A phenylalanine at the very end of the target chain was the most distinctive residue of the site, closing a tail otherwise rich in serine and glycine. The target was a 2Fe-2S ferredoxin-type domain-containing protein from Pseudomonadota, and the binder was a nanobody. All structures and effects described here were predicted by a model rather than measured, and real binding may differ.

Target sequence: MTTLTVMPAGKTVEVSEGTTLLAALLGAEIAIPHKCEGQAKCGSCHIFVHEGRKGLSKIARLENEKLDSIVGVGSKSRLACQATVLGTEDVKIELLGFSSGF

Starting nanobody: EVQLVESGGGLVQPGGSLTLSCAASGFPVSYYDHAWYRQAPGKKRELVAGVTMRGRIPFMDSVKGRFTISRDNAKNSVYLQMNSLRAEDTAVYYCAALRYTDYDYPEIYWGQGTLVTVSS

Structure prediction before any mutation:
Amino acid sequence: MTTLTVMPAGKTVEVSEGTTLLAALLGAEIAIPHKCEGQAKCGSCHIFVHEGRKGLSKIARLENEKLDSIVGVGSKSRLACQATVLGTEDVKIELLGFSSGF
Amino acid sequence: EVQLVESGGGLVQPGGSLTLSCAASGFPVSYYDHAWYRQAPGKKRELVAGVTMRGRIPFMDSVKGRFTISRDNAKNSVYLQMNSLRAEDTAVYYCAALRYTDYDYPEIYWGQGTLVTVSS
């Protein structure tokens, strides 16, 4: 079990190993864009990882390519549909107040 | 003070063209990702096109091939060239500047918007 902290609201969610951040947010009824149903094609689920980056699956080529094609990306950026909780440490993320992709 | 001022909106017939301008002050346009968003009545604001600091130019599918985005560092401005306009392109268009830093939340700066109406 991993505690996921979701900023800016500060809400916490308990997340099972193997769950994507997108699935965890949707399961907790936290609003997040997800037009492409987690296929990493739209970039709309763009979020920040503030803490616990090692508690998430590594960024794969498809995710990197999509991040490179959207706006507002920094070193802490992930796509929520591509980041899977590993169960190794707690994670803190931030939801963005704007759309970065399609 | 950071400001973005849009201009160039107006009424245009279907199939027509408009150029939107975004004049920036308080920062060089080369330091940020830039994007145009639009919001139709009763709809959420949506990303239309962007130009990243690395030179990537993402477009929403429905405008690809019709819209072009450019940045002019000498005039400190960003432009959206809109061709082959359709009724569904009717919206208020917003210019935005976007930057993320490692220690801060992502920064976004908005203009006030310019109305584009595509109608016969």

Residues are numbered sequentially along each chain, not by an antibody scheme. In the starting design, binder L47, P58 and M60 gathered around that terminal residue, target F102. Binder D33 and Y37 hydrogen-bonded to the target backbone at G72 and S99, respectively, while CDR3 covered a largely nonpolar surface that included target F48, V71, V73, L96 and F98.

## Candidate 1: position 100

The CDR3 swap Y100->E was predicted to boost binding over the starting design. Tyrosine had rested against target F48 and V73, whereas glutamate lay against G74 and hydrogen-bonded to both the backbone and side chain of S75. A carboxylate accepts hydrogen bonds readily, which probably suited this loop. Binder D33 also gained contact with target V71, and the candidate became the current lead.

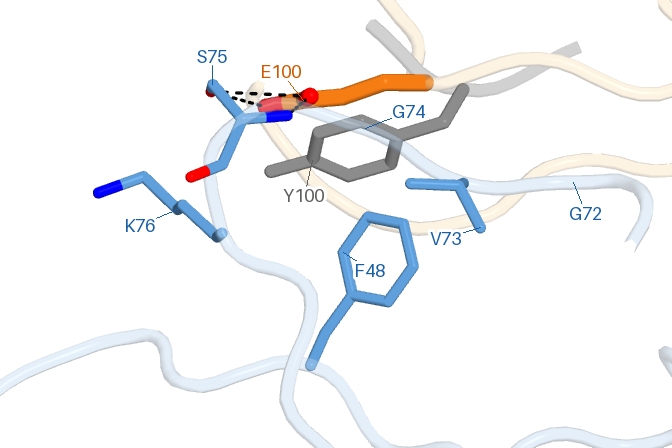
Y100->E beside target F48, V73, G74 and S75, with the old side chain in gray, the new one in orange and target residues in blue. Dashes in these pictures mark polar contacts in a single prediction; some don't hold up in repeat predictions, and the text doesn't count them.

## Candidate 2: position 108

Predicted binding diminished with I108->Y in CDR3, so the swap was dropped. Tyrosine kept isoleucine's contact with target F98 and added G97, while binder P106 reached target E94. However, binder D33 and R56 parted from target V71 and S69, respectively, suggesting that the larger ring shifted the fit elsewhere.

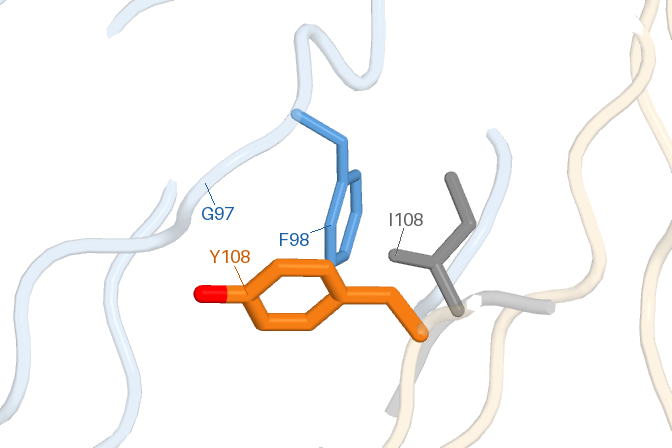
I108->Y next to target G97 and F98.

## Candidate 3: position 33

In CDR1, D33->T was predicted to diminish binding. Threonine still touched target V71 but lacked aspartate's hydrogen bond to the G72 backbone, a plausible cause of the decline. New CDR2 contacts with target D68, S69 and I70 came alongside losses at binder R56, P58 and L98. Aspartate was retained.

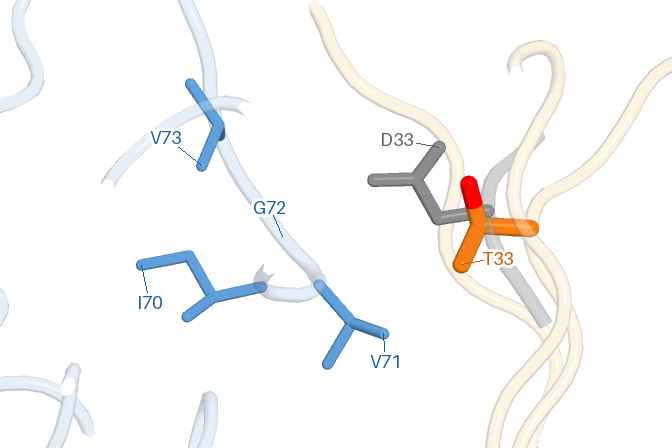
D33->T against target I70, V71, G72 and V73.

## Candidate 4: positions 50, 58 and 100

G50->W + P58->W + E100->H greatly diminished predicted binding, and the nanobody could not be placed reliably. In the current lead, CDR2 residue G50 grazed target V71, P58 met target F102, and E100 bonded to target S75. The tryptophans may have crowded the interface, although this candidate could not separate the swaps.

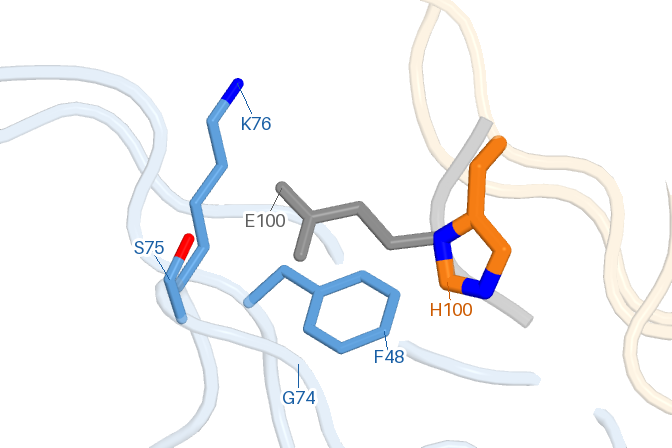
E100->H with target F48, G74, S75 and K76.

## Candidate 5: position 54

R54->K in CDR2 left predicted binding essentially unchanged. Arginine had only brushed target D68, whereas lysine formed a salt bridge with it. Exposed charge pairs often yield little because water competes for both partners, which may have applied here. The swap was not carried forward.

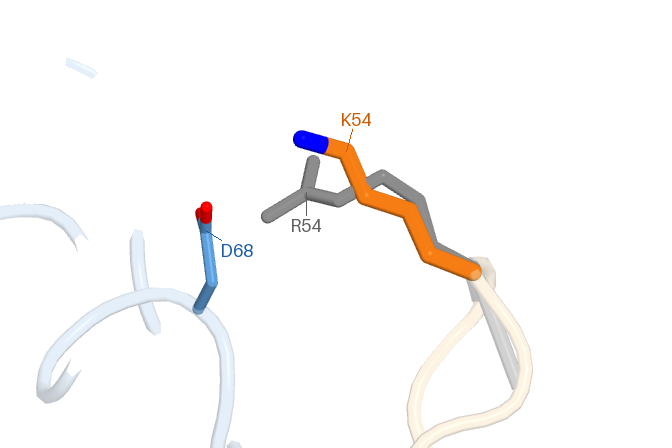
R54->K near target D68.

## Candidate 6: positions 54, 98 and 100

Binding was expected to diminish sharply with R54->S + L98->A + E100->Y. No dependable complex emerged, leaving only the old contacts as a guide. Binder R54 had hardly met target D68, but CDR3 residue L98 had nestled against target V71, G72 and F98. Shortening it while removing the glutamate that bonded to target S75 may have left CDR3 poorly supported.

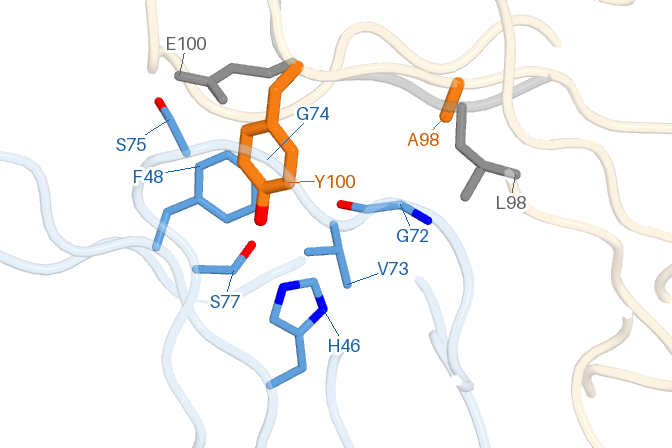
E100->Y and L98->A laid onto the earlier design's pose, near target F48, G72, V73, G74 and S75.

## Candidate 7: position 100

E100->N made no appreciable difference to predicted binding, and glutamate stayed. Asparagine gave up the hydrogen bonds to target S75, kept contact with G74 and added F48. Those bonds therefore seemed replaceable, perhaps because the new packing offset their loss.

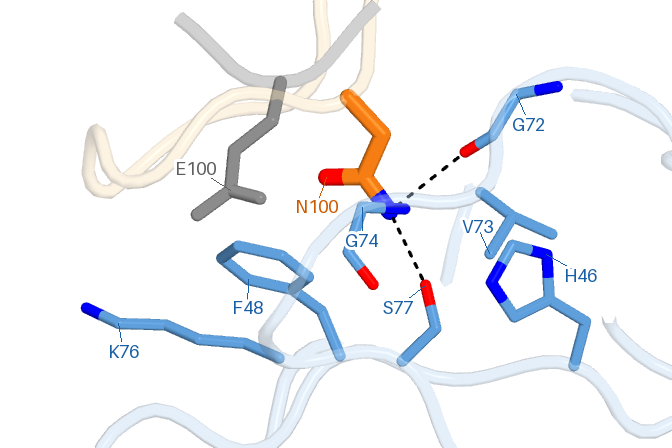
E100->N among target F48, G72, V73, G74 and K76.

## Candidate 8: position 98

With L98->M, modelled binding remained level with the current lead. Methionine met the same target residues as leucine, namely V71, G72 and F98, consistent with a patch that accepted a flexible nonpolar side chain of similar size. Leucine was kept.

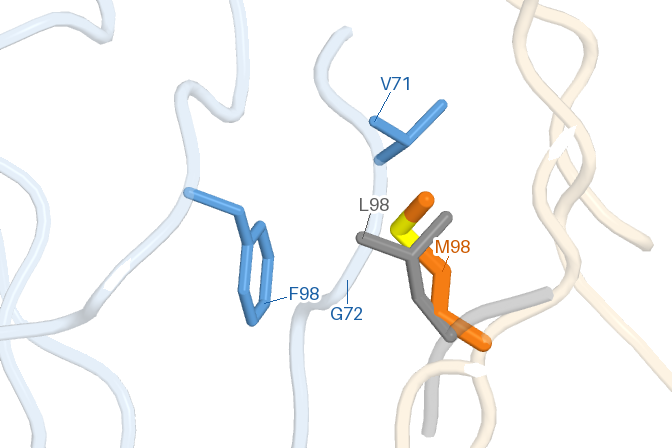
L98->M facing target V71, G72 and F98.

## Candidate 9: positions 52, 100 and 106

T52->M + E100->Y + P106->Y was predicted to diminish binding. In CDR2, methionine preserved threonine's contact with target V71. Binder Y100 touched target F48, G74 and K76 without bonding to S75, while Y106 in CDR3 kept proline's contacts with target F48 and F98 but lost L96. Binder D33, R56 and L98 also shed contacts, and no single swap could be blamed.

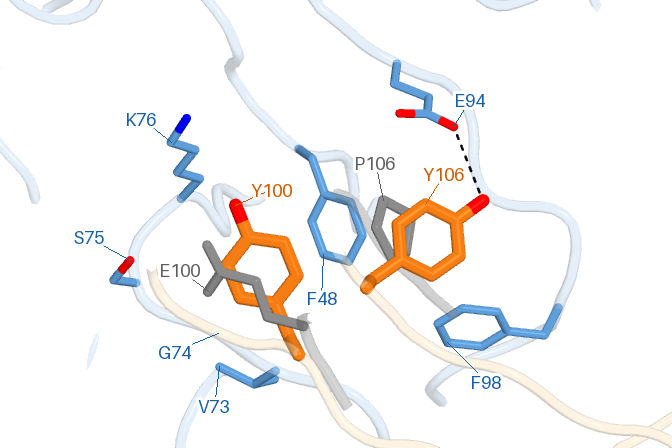
E100->Y and P106->Y with target F48, G74, S75, K76 and F98.

## Candidate 10: positions 51, 98 and 104

Computed binding diminished with V51->G + L98->Y + D104->M. Glycine lost valine's marginal CDR2 contact with target V71, while tyrosine retained leucine's partners. In CDR3, D104 had lain against target K76, but methionine only skimmed K76 and H50. Although binder Y105 gained target F48, binder P106 left target L96 and F98, so CDR3 may have sat less snugly.

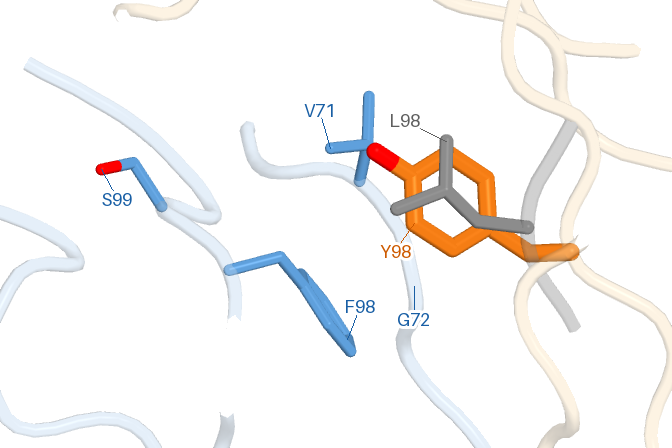
L98->Y beside target V71, G72, F98 and S99.

## Candidate 11: positions 54, 56 and 98

The combination R54->F + R56->T + L98->I was predicted to diminish binding severely and gave no trustworthy arrangement. Previously, binder R54 had lain near target D68, R56 against target S69, and L98 against target V71, G72 and F98. Lost positive charge or isoleucine's different branching could have mattered, but there were no new contacts to settle the cause.

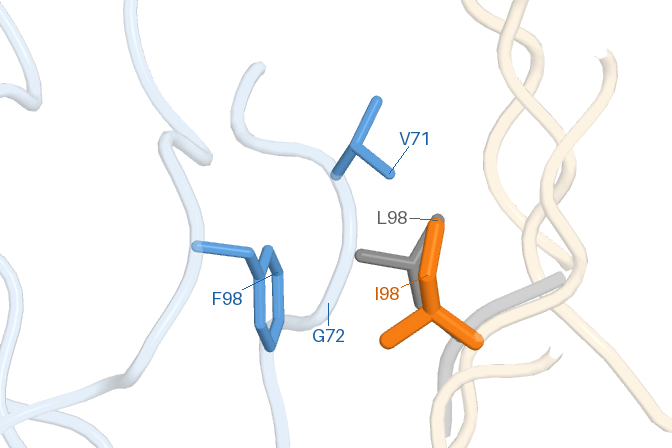
L98->I with target V71, G72 and F98.

## Candidate 12: position 58

On its own, P58->W greatly diminished predicted binding. Proline had leaned on target F102, whereas the tryptophan variant could not be positioned with confidence. The bulky double ring may not have fitted there. This swap alone could have accounted for the result of candidate 4, without clearing its companions.

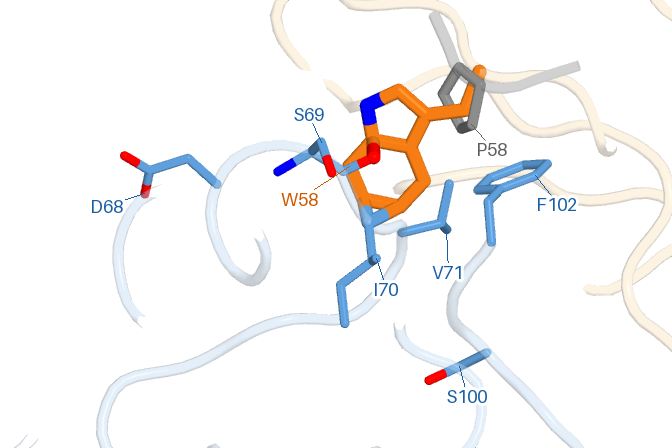
P58->W near target S69, I70, V71 and F102.

## Candidate 13: position 58

P58->F was predicted to boost binding and joined E100 in the current lead. Phenylalanine kept the contact with target F102 and extended to S69, I70, V71 and G101, bridging the tail and a separate stretch of the chain. This apparently outweighed the loss of hydrogen bonding between binder E100 and target S75. Set beside tryptophan, the result suggested a space that proline underfilled and a single aromatic ring suited.

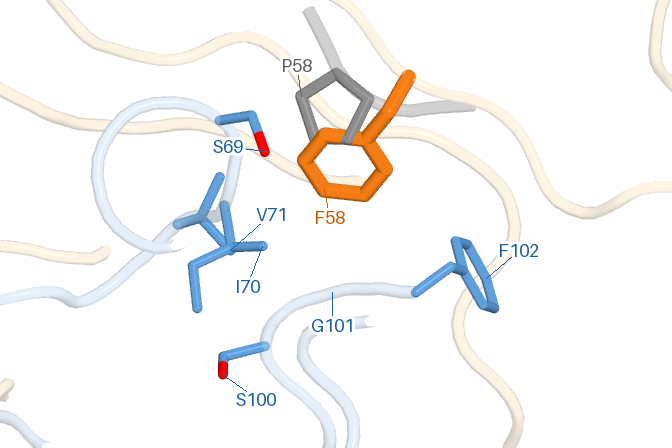
P58->F among target S69, I70, V71, G101 and F102.

## Candidate 14: positions 100, 103 and 105

A large boost in predicted binding followed E100->V + Y103->G + Y105->F, and all three swaps entered the current lead. Valine lay against target G72 and V73, where glutamate had touched G74. Binder Y103 had scarcely reached target K76, but glycine hydrogen-bonded to it through its own backbone. Binder Y105, by then only grazing target F48, gave way to a phenylalanine seated against F48, E94, L95 and L96. Binder T52 also gained target I70.

Glycine's flexibility may have let CDR3 settle, while the less polar side chains probably matched the nonpolar surface better. The individual contributions were not isolated.

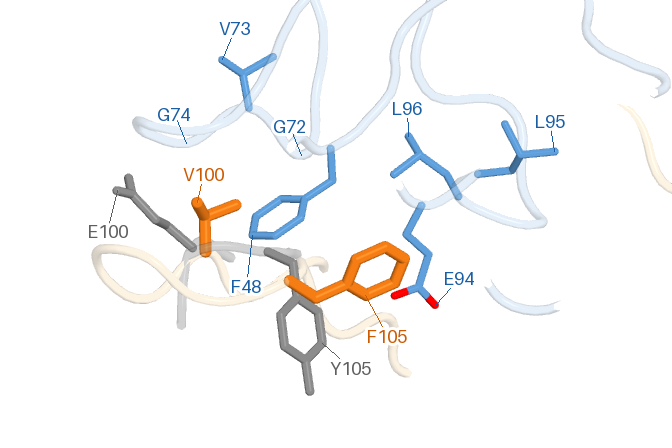
Y105->F and E100->V against target F48, G72, V73, E94, L95 and L96.

## Candidate 15: position 52

Modelled binding diminished steeply with T52->Y. Threonine had sat against target I70, and no reliable placement was found with tyrosine. A rigid ring may have been too bulky here, since the flexible methionine of candidate 9 had at least allowed a defined complex in an earlier background.

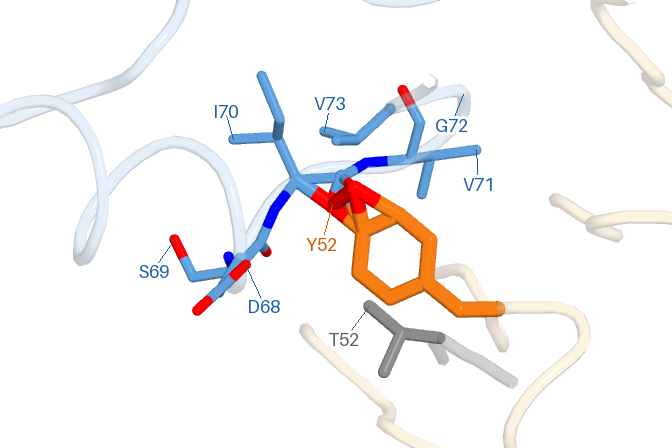
T52->Y alongside the target stretch from D68 to V73.

## Candidate 16: positions 51, 104 and 106

V51->I + D104->F + P106->S was expected to diminish binding greatly. Binder position 51 remained at the fringe of target V71, and position 104 exchanged a faint contact with target F48 for packing against H50. Serine held none of proline's contacts with target F48, G72, L96 and F98. Binder F58 gained target S69, but T52 and F105 lost target I70 and E94, respectively. Removing proline's packing and rigidity was a likely cause, though it was not tested alone.

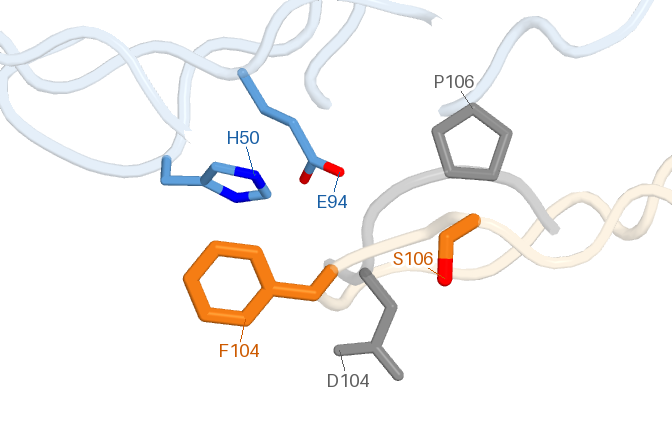
P106->S and D104->F near target H50 and E94, with the old binder laid onto the new pose.

## Candidate 17: position 98

L98->G was predicted to diminish binding drastically and left the nanobody's position uncertain. Glycine removed the side chain that had spanned target V71, G72 and F98, and may also have loosened CDR3. Together with the tolerance for methionine, this pointed to a need for nonpolar bulk.

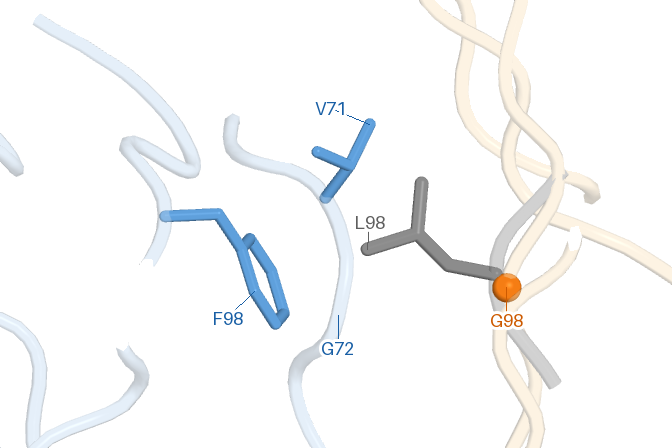
L98->G laid onto the earlier design's pose, beside target V71, G72 and F98.

## What the predictions favored

The best design overall was candidate 14, which carried P58->F + Y100->V + Y103->G + Y105->F relative to the start. Its predicted binding was far better than that of the starting nanobody, and its interface was modelled with confidence.

Final nanobody: EVQLVESGGGLVQPGGSLTLSCAASGFPVSYYDHAWYRQAPGKKRELVAGVTMRGRIFFMDSVKGRFTISRDNAKNSVYLQMNSLRAEDTAVYYCAALRVTDGDFPEIYWGQGTLVTVSS

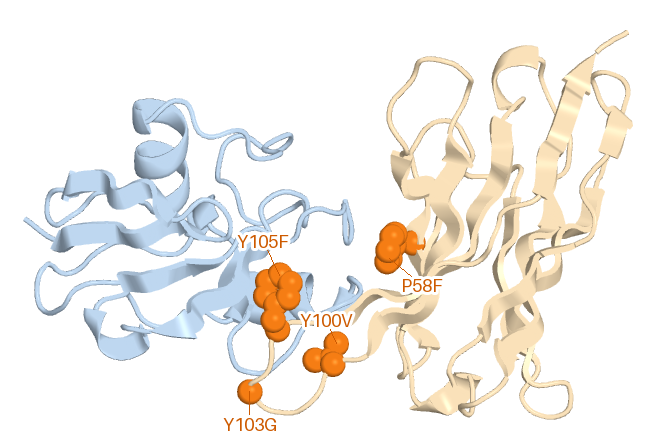
The whole final complex, with the target in pale blue, the binder in pale orange and the side chains that differ from the start as orange spheres.

The predictions favored closely fitted nonpolar side chains. Binder position 58 did best with phenylalanine linking target I70 and V71 to G101 and F102, supported along the tail by binder L47 and M60. Position 98 suited leucine or methionine against target V71, G72 and F98. Further along CDR3, valine at 100, glycine at 103 and phenylalanine at 105 were favored as a set, with P106 covering target F48 and L96, and I108 meeting target F98. Hydrogen bonds from binder D33 and Y37 to the target backbone, and between the G103 backbone and target K76, completed the interface.

The predictions disfavored oversized rings in the binder, notably tryptophan at 58 and tyrosine at 52 or 108, as well as threonine at 33 and glycine at 98. Replacing binder P106 also appeared risky, although it was only changed in combination. An added salt bridge to target D68 brought no computed advantage, so this site appeared to reward shape and nonpolar fit more than charge pairing at its edge.